The target was a tyrosine specific protein phosphatases domain-containing protein from Thalassospira.

Target sequence: MYIRAILPVTNGQKTGIIQMAVPGYDVDECGHLTMDFGRCQAALAELKRLHVRHYVCLTTLSEIGPEETGDIRDLVTRQGIKSHHLPIEDYAKPDGNFLSAWRKVSPQLQACLDAGDGVALQCLAGYGRSGTVAALLLIERGMAPDIAIETVKRISGESIESSVQLDFLLSRSAL

Starting minibinder: DRDEELIERYRSLARQIKQDPAVRRAYARDRDAFREQLEEVERLHEEGIISARAYRVLKRYLRFMKLKLIEYRRAQ

Structure prediction before any mutation:
């Protein structure tokens, strides 16, 4: 199970902002990444059932690797889901490069959520970076930063893993 | 040499977490255990004690052990 949280943006909705772990990957005895293709496919089929239209990959290429990142992207796009790669270093806050790309991506995600469809946010474990970006989306929808953090943490207590991620969110404007 | 010693240590720990419920329970009580270990691995790399390759492998083991423990807790 790779989906960690579903944060509805409308009361009673079964989809919304989805936090997830990297689907189907593990580490073998040689320290190499391996993928269980069936588990990855099952995770992506679940996203289809949840009406996910956008998949935001937050893992870095040094973390997962370019081939593995490409494999996920190919599987996601084969499902008809639009893929975005906006890497954030593990335990870090979004940087200037992230925020620059985010200006183009966030409106697409917000339109998707307004339509009642889902947005998947994938990091390694599905909590720290995914939770940070989930809270960011809620703030950009008008939620006060402290309330957005509380909302994400209430649904998944492991979300938003570092003080620098919390400080980033608390500094955001609710505009 | 130092690279392989640490790689084997973390490989062994990853195996124990996968196979031994008592090890999983011990680590499940400490939500921050792997954060401290990641910081130590980063320090060893910064100090030149381990190579860049070992650094990447050790971080990979630690991150995926965290993932496995989370899956274990949610299956409870």
């Amino acid at each position: 199970m790779y989906i960690r949280a579903i944060l509805p943006v409308t009361n009673g909705q079964k989809t919304g902002i989805i936090q997830m772990a990297v689907p189907g990957y593990d580490v073998d005895e040689c320290g190499h990444l391996t993928m269980d293709f069936g588990r990855c496919q099952a995770a992506l089929a679940e996203l289809k059932r949840l009406h996910v239209r956008h998949y935001v990959c937050l893992t870095t290429l040094s973390e997962i690797g370019p081939e593995e990142t490409g494999d996920i992207r190919d599987l996601v796009t084969r499902q008809g889901i639009k893929s975005h790669h906006l890497p954030i270093e593990d335990y870090a806050k979004p940087d200037g490069n992230f925020l620059s790309a985010w200006r183009k991506v966030s409106p697409q995600l917000q339109a998707c959520l307004d339509a009642g469809d889902g947005v998947a946010l994938q990091c390694l474990a599905g909590y720290g970076r995914s939770g940070t970006v989930a809270a960011l989306l809620l703030i950009e929808r008008g939620m006060a930063p402290d309330i957005a953090i509380e909302t994400v943490k209430r649904i998944s207590g492991e979300s938003i893993e570092s003080s620098v991620q919390l400080d980033f969110l608390l500094s955001r404007s609710a505009l | 040499d130092r690279d392989e010693e640490l790689i084997e240590r973390y490989r062994s720990l990853a195996r124990q977490i996968k196979q031994d419920p008592a090890v999983r329970r011990a680590y499940a009580r400490d939500r921050d255990a792997f954060r401290e270990q990641l910081e130590e691995v980063e320090r060893l790399h910064e100090e030149g004690i381990i190579s860049a390759r070992a650094y990447r492998v050790l971080k990979r083991y630690l991150r995926f052990m965290k993932l496995k423990l989370i899956e274990y807790r949610r299956a409870q």

Every structure and outcome here was computed, and nothing was measured in a lab.

## Trial 1: positions 38, 60, 67 and 70

The starting binder, the first template, had no reliable placement on the target. It received L to V at position 38 in helix 3 and, in helix 4, R to N at 60, L to Y at 67 and I to H at 70. Computed binding stayed about level. There were still no dependable contacts to interpret, and the edits were dropped.

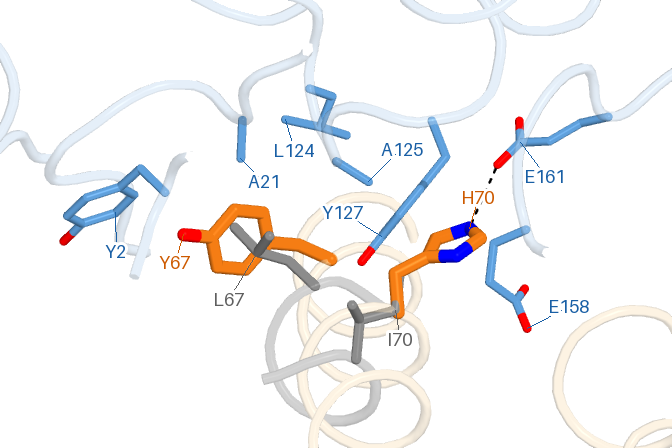
L to Y at 67 and I to H at 70, with old side chains gray, new ones orange and target residues, including A125 and Y127, blue. Here and below, any dashes link polar atoms that lie close in one sampled model; the text follows the consensus of the predictions, so the two can differ.

## Trial 2: position 61

The only edit to the still unplaced template was Y to V at position 61, in helix 4. It was predicted to strengthen binding greatly, and the variant became the template. The binder now docked, with V61 against target C30. Tyrosine had perhaps been too bulky to let the helix settle beside that loop.

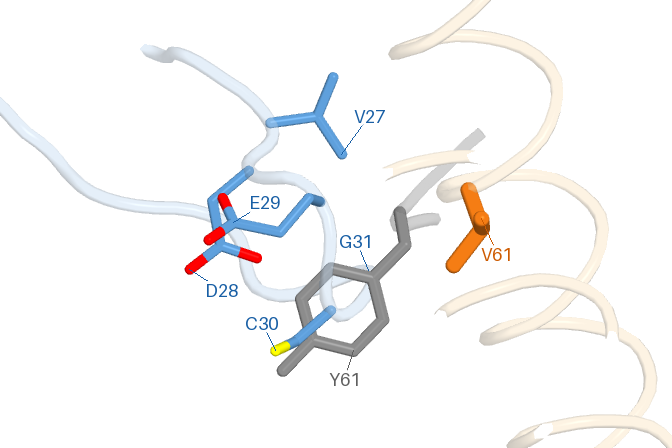
Y to V at 61, with target residues V27 through G31.

## Trial 3: positions 32, 56, 61 and 64

This trial combined D to S at position 32, R to A at 56, V to T at 61 and F to Y at 64. Binder D32 and R56 had grazed target E161 and S62 respectively, V61 had touched C30, and F64 had lain across V27, D28 and E29.

Computed binding fell sharply. Y64 kept its partners, but the other three lost theirs, the binder shifted, and helix 1 gave up contacts with target E29 and C30. The hydroxyls added at 61 and 64 may have suited nonpolar packing poorly, though neither was tested alone.

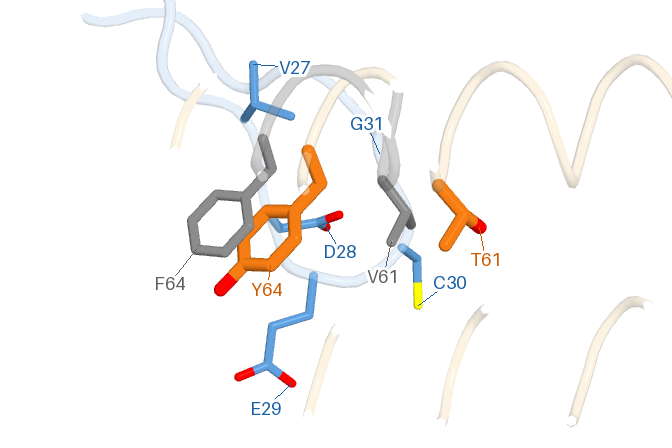
F to Y at 64 and V to T at 61, with target V27 through G31.

## Trial 4: positions 11, 60, 64 and 74

The edits were R to Q at positions 11 and 60, F to L at 64 and R to K at 74. Binder R11, in helix 1, had hydrogen bonded to the backbone of target C30. R60 had rested against target V27, G31 and L33, F64 had covered V27 through E29, and R74 had brushed Y127 and E158.

Together they were predicted to weaken binding greatly. No trustworthy placement remained, so the contacts could not identify a cause.

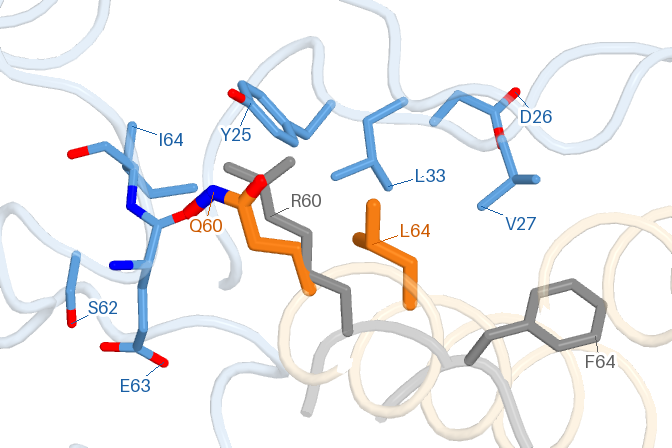
R to Q at 60 and F to L at 64, with target residues including V27 and L33.

## Trial 5: positions 18, 61, 64 and 73

Next came K to G at position 18, V to I at 61, F to L at 64 and R to S at 73. Binder K18 and R73 had formed salt bridges with target E29 and E158 respectively, while V61 and F64 had met the target's V27 to C30 stretch.

Computed binding went down steeply, and the binder no longer docked convincingly. Removing two charge pairs, putting flexible glycine in a helix and reshaping the packing could each have contributed.

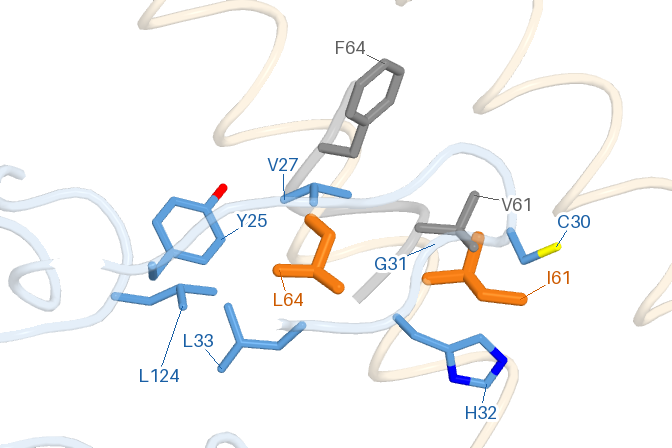
F to L at 64 and V to I at 61, with target residues including V27 and C30.

## Trial 6: position 67

L to F at position 67 replaced a helix 4 leucine that had leaned on target A125. The prediction was much weaker binding. The ring reached target V27 and L124 as well as A125, but the binder moved, and its R11 and A14 lost target C30 and E29. The extra bulk apparently gained local contacts at the expense of helix 1.

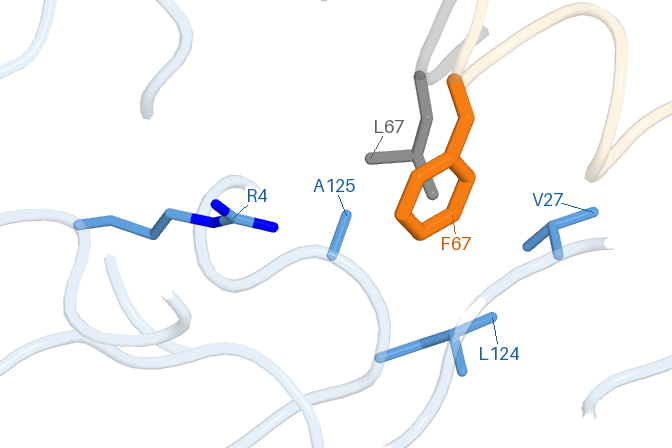
L to F at 67, with target R4, V27, L124 and A125.

## Trial 7: position 38

In helix 3, L to Y at position 38 changed a residue that had sat against target Y91. Computed binding was essentially unchanged, and the template stayed. The tyrosine kept that contact and hydrogen bonded to target D90, while binder K18 lost its packing against E29. Gain and loss may have cancelled.

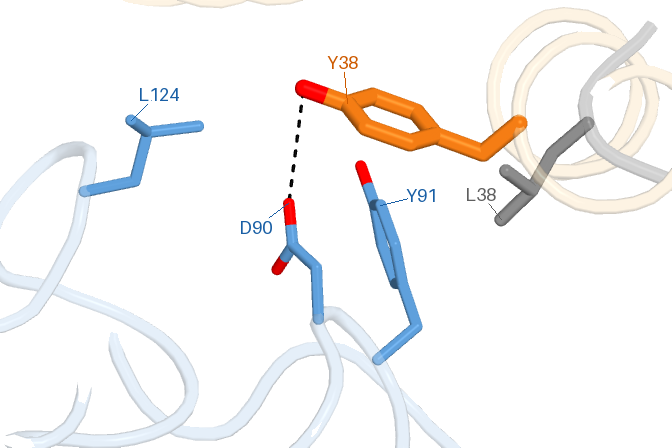
L to Y at 38, with target D90, Y91 and L124.

## Trial 8: position 61

The edit was V to F at position 61, where valine had touched target C30. It was predicted to weaken binding substantially. Phenylalanine still reached C30, but binder R11 lost its hydrogen bond there and A14 left target E29. Taken with the original tyrosine, this suggested that an aromatic ring at 61 kept helix 1 from seating on the target loop.

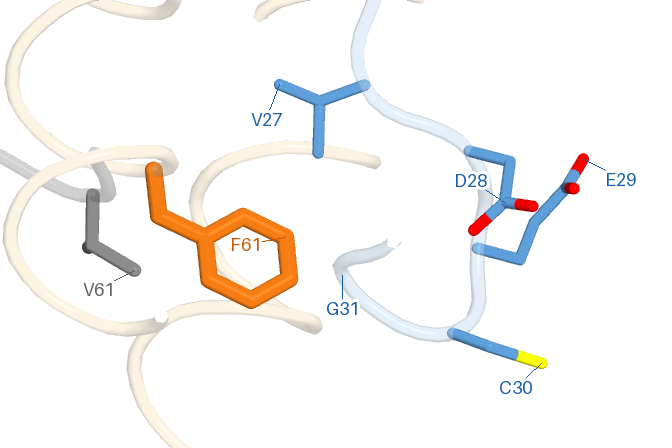
V to F at 61, with target V27 through G31.

## Trial 9: positions 11, 14, 31 and 59

This variant carried R to I at position 11, A to I at 14, R to K at 31 and K to E at 59. Binder R11 and A14 had contacted target C30 and E29, while R31, in a loop, and K59 had paired with target E158 and E89.

Computed binding dropped a long way, with no credible docking left. Isoleucine's side chain cannot donate a hydrogen bond, and glutamate at 59 might have repelled target E89, but neither explanation was isolated.

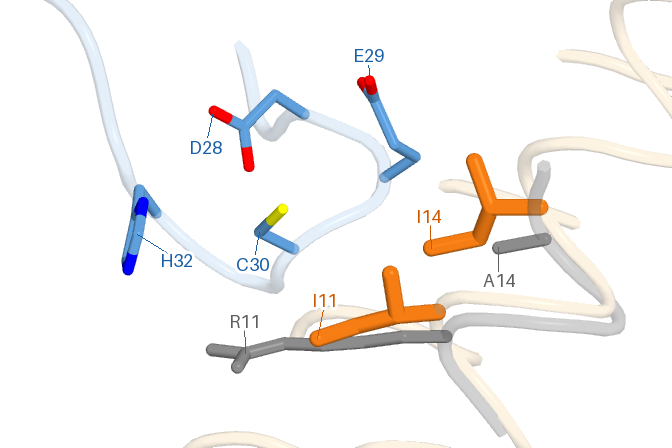
R to I at 11 and A to I at 14, laid onto the template's pose, with target D28, E29, C30 and H32.

## Trial 10: positions 11 and 60

Two arginines changed: R to Q at position 11 and R to A at 60. The first had hydrogen bonded to target C30, and the second had spanned target V27, G31 and L33.

Computed binding went up, and this became the template. Q11 preserved the backbone hydrogen bond and packing, so that contact evidently needed no positive charge. A60 touched only target G31, and binder R63 lost a salt bridge to target D90. A small residue at 60 may have eased the fit, though the gain belonged to the pair.

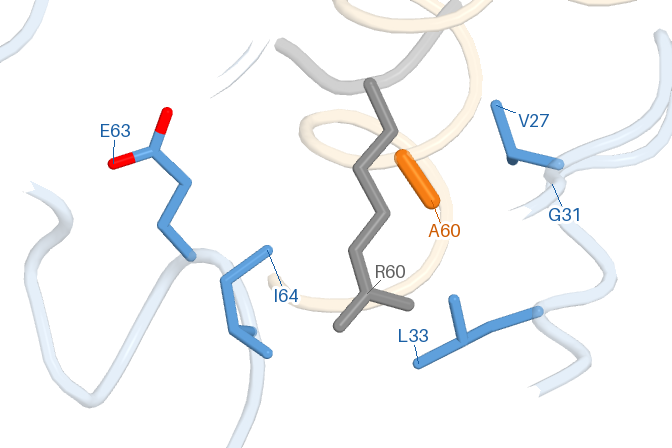
R to A at 60, with target residues including V27, G31 and L33.

## Trial 11: positions 18, 32, 64 and 67

The edits were K to R at position 18, D to K at 32, F to Y at 64 and L to I at 67. In the template, K18 had paired with target E29, D32 had touched S162, F64 had covered V27 through E29, and L67 had met Y25 and A125.

Binding was predicted to weaken markedly. R18 kept the salt bridge and Y64 its packing, but K32 had no stable partner and I67 only skimmed target V27. Poorer packing at 32 and 67 was one plausible cause.

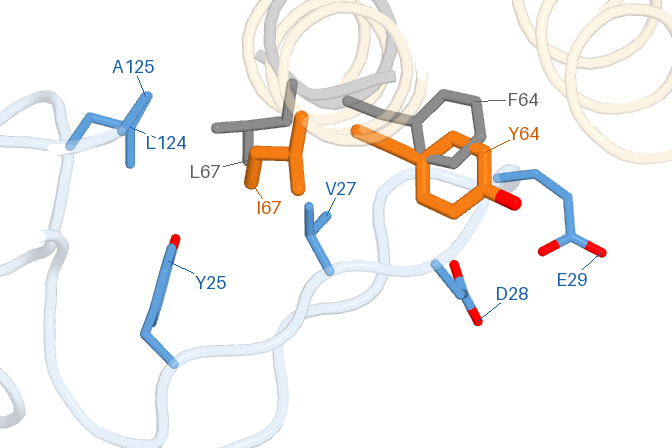
F to Y at 64 and L to I at 67, with target residues including Y25, V27 and A125.

## Trial 12: positions 64 and 73

F to Y at position 64 came with R to Y at 73. The phenylalanine had lain over target V27 through E29, and the arginine had formed a salt bridge with target E158.

Computed binding fell heavily. Y64 kept the same neighbours, but Y73 made no lasting contact, and binder R31 also lost its bridge to E158. Losing both charge pairs probably hurt, although a cost from the hydroxyl at 64 could not be excluded.

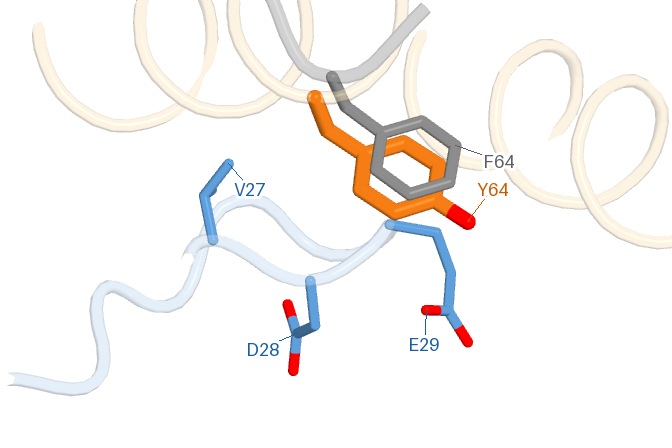
F to Y at 64, with target V27, D28 and E29.

## Trial 13: positions 31, 34, 38 and 74

This trial made R to E at position 31, F to A at 34, L to V at 38 and R to P at 74. Binder R31 had paired with target E158, F34 had grazed Y91, L38 had pressed against it, and R74 had hydrogen bonded to Y127.

The set was predicted to weaken binding greatly. Of the four, only V38 still held a target contact. Likely liabilities were the reversed charge near target E158 and a proline in helix 4.

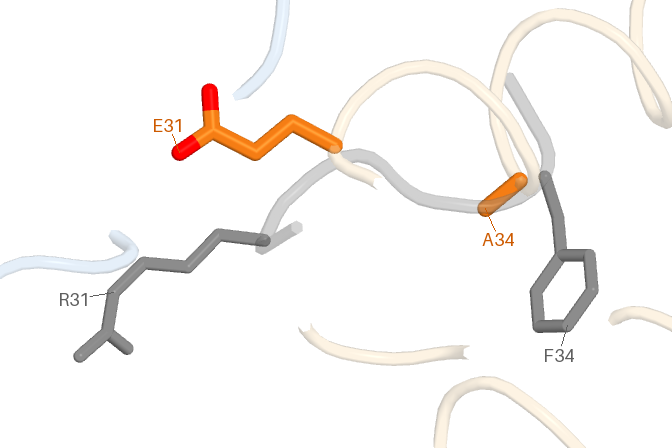
R to E at 31 and F to A at 34, with the old binder laid onto the new pose and no target residue near enough to draw.

## Trial 14: positions 34, 38, 63 and 70

The edits were F to V at position 34, L to Y at 38, R to L at 63 and I to A at 70. Binder L38 and, faintly, F34 had touched target Y91. R63 had met target E63 and L124, and I70 target Y127 and E158.

Computed binding rose, and all four entered the template. L63 nestled against target V27, L124 and A125, a nonpolar patch that plausibly suited leucine better than arginine. Y38 added target D90, V34 and A70 kept the old partners, and binder K66 gained a hydrogen bond to Y91. Two like-charge approaches also disappeared, binder E42 near target E89 and K66 near R129. Tyrosine at 38 had made little difference alone, so the other edits probably contributed.

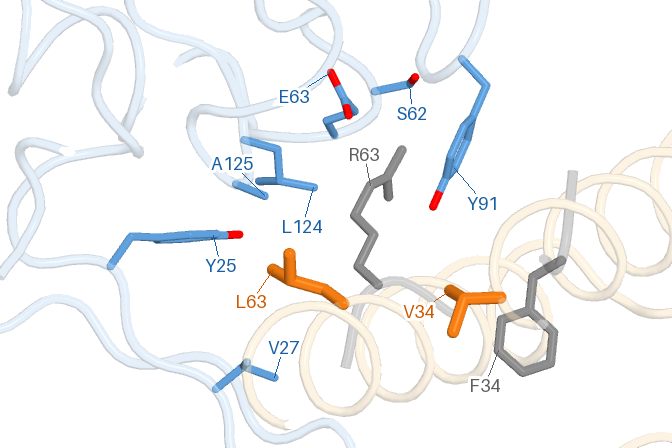
R to L at 63 and F to V at 34, with target residues including V27, Y91, L124 and A125.

## Trial 15: positions 63 and 66

L to F at position 63 was paired with K to T at 66. The leucine had covered target V27, L124 and A125. The lysine had made salt bridges to target D90 and E161 and a hydrogen bond to Y91.

The pair was predicted to weaken binding and was not kept. F63 additionally reached target Y25 and L33, but T66 made only glancing contacts. Broader packing seemingly did not repay the lost polar interactions, though the ring may have carried its own cost.

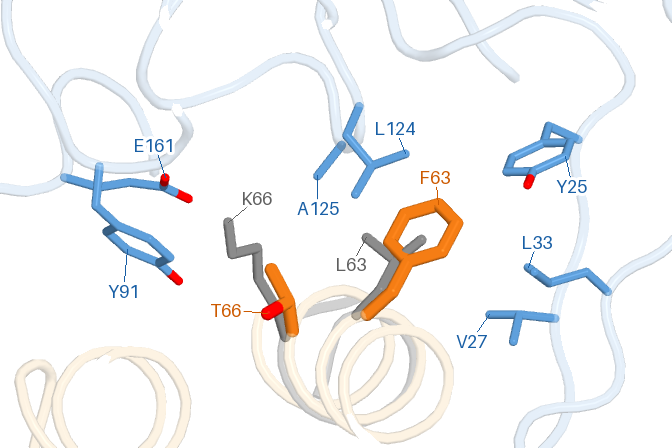
L to F at 63 and K to T at 66, with target residues including V27, Y91, L124 and E161.

## The final design

The best design came from trial 14: DRDEELIERYQSLARQIKQDPAVRRAYARDRDAVREQYEEVERLHEEGIISARAYRVLKAVLLFMKLKLAEYRRAQ

It carried Q11, V34, Y38, A60, V61, L63 and A70, and was predicted to bind far more strongly than the start.

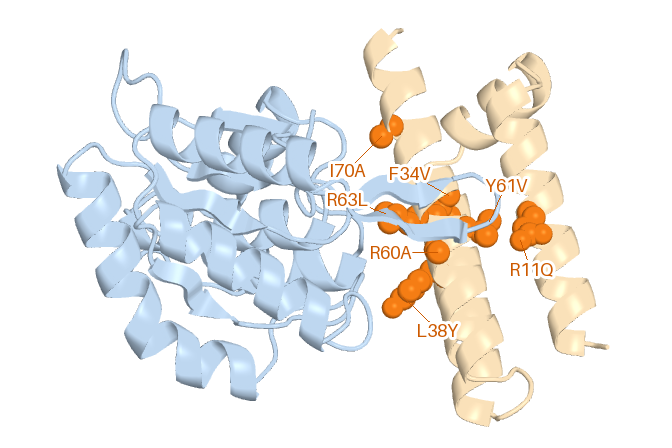
The final complex, with the target pale blue, the binder pale orange and side chains that differ from the start as orange spheres.

## What the predictions favored

The predictions favored a well-fitted nonpolar face on binder helix 4: alanine at 60 against target G31 and L33, leucines at 63 and 67 on the V27, L124 and A125 patch, and phenylalanine at 64 over V27 through E29. Every variant replacing F64 fared much worse, though always alongside other edits. Valine at 61 gave the only isolated gain, despite having no direct target contact in the final model.

Around that face, they favored positive side chains opposite the target's acids: binder K18 at E29, R31 and R73 at E158, and K66 at D90 and E161. Hydrogen bond donors at 11 and 74 engaged the target's C30 backbone and Y127, and either leucine or tyrosine served at 38 against Y91.

They most clearly disfavored aromatic rings at 61 and 67, where phenylalanine cost helix 1 contacts with the target loop. Less certainly, since those edits came in groups, they also disfavored removing or reversing the positive charges facing those acids.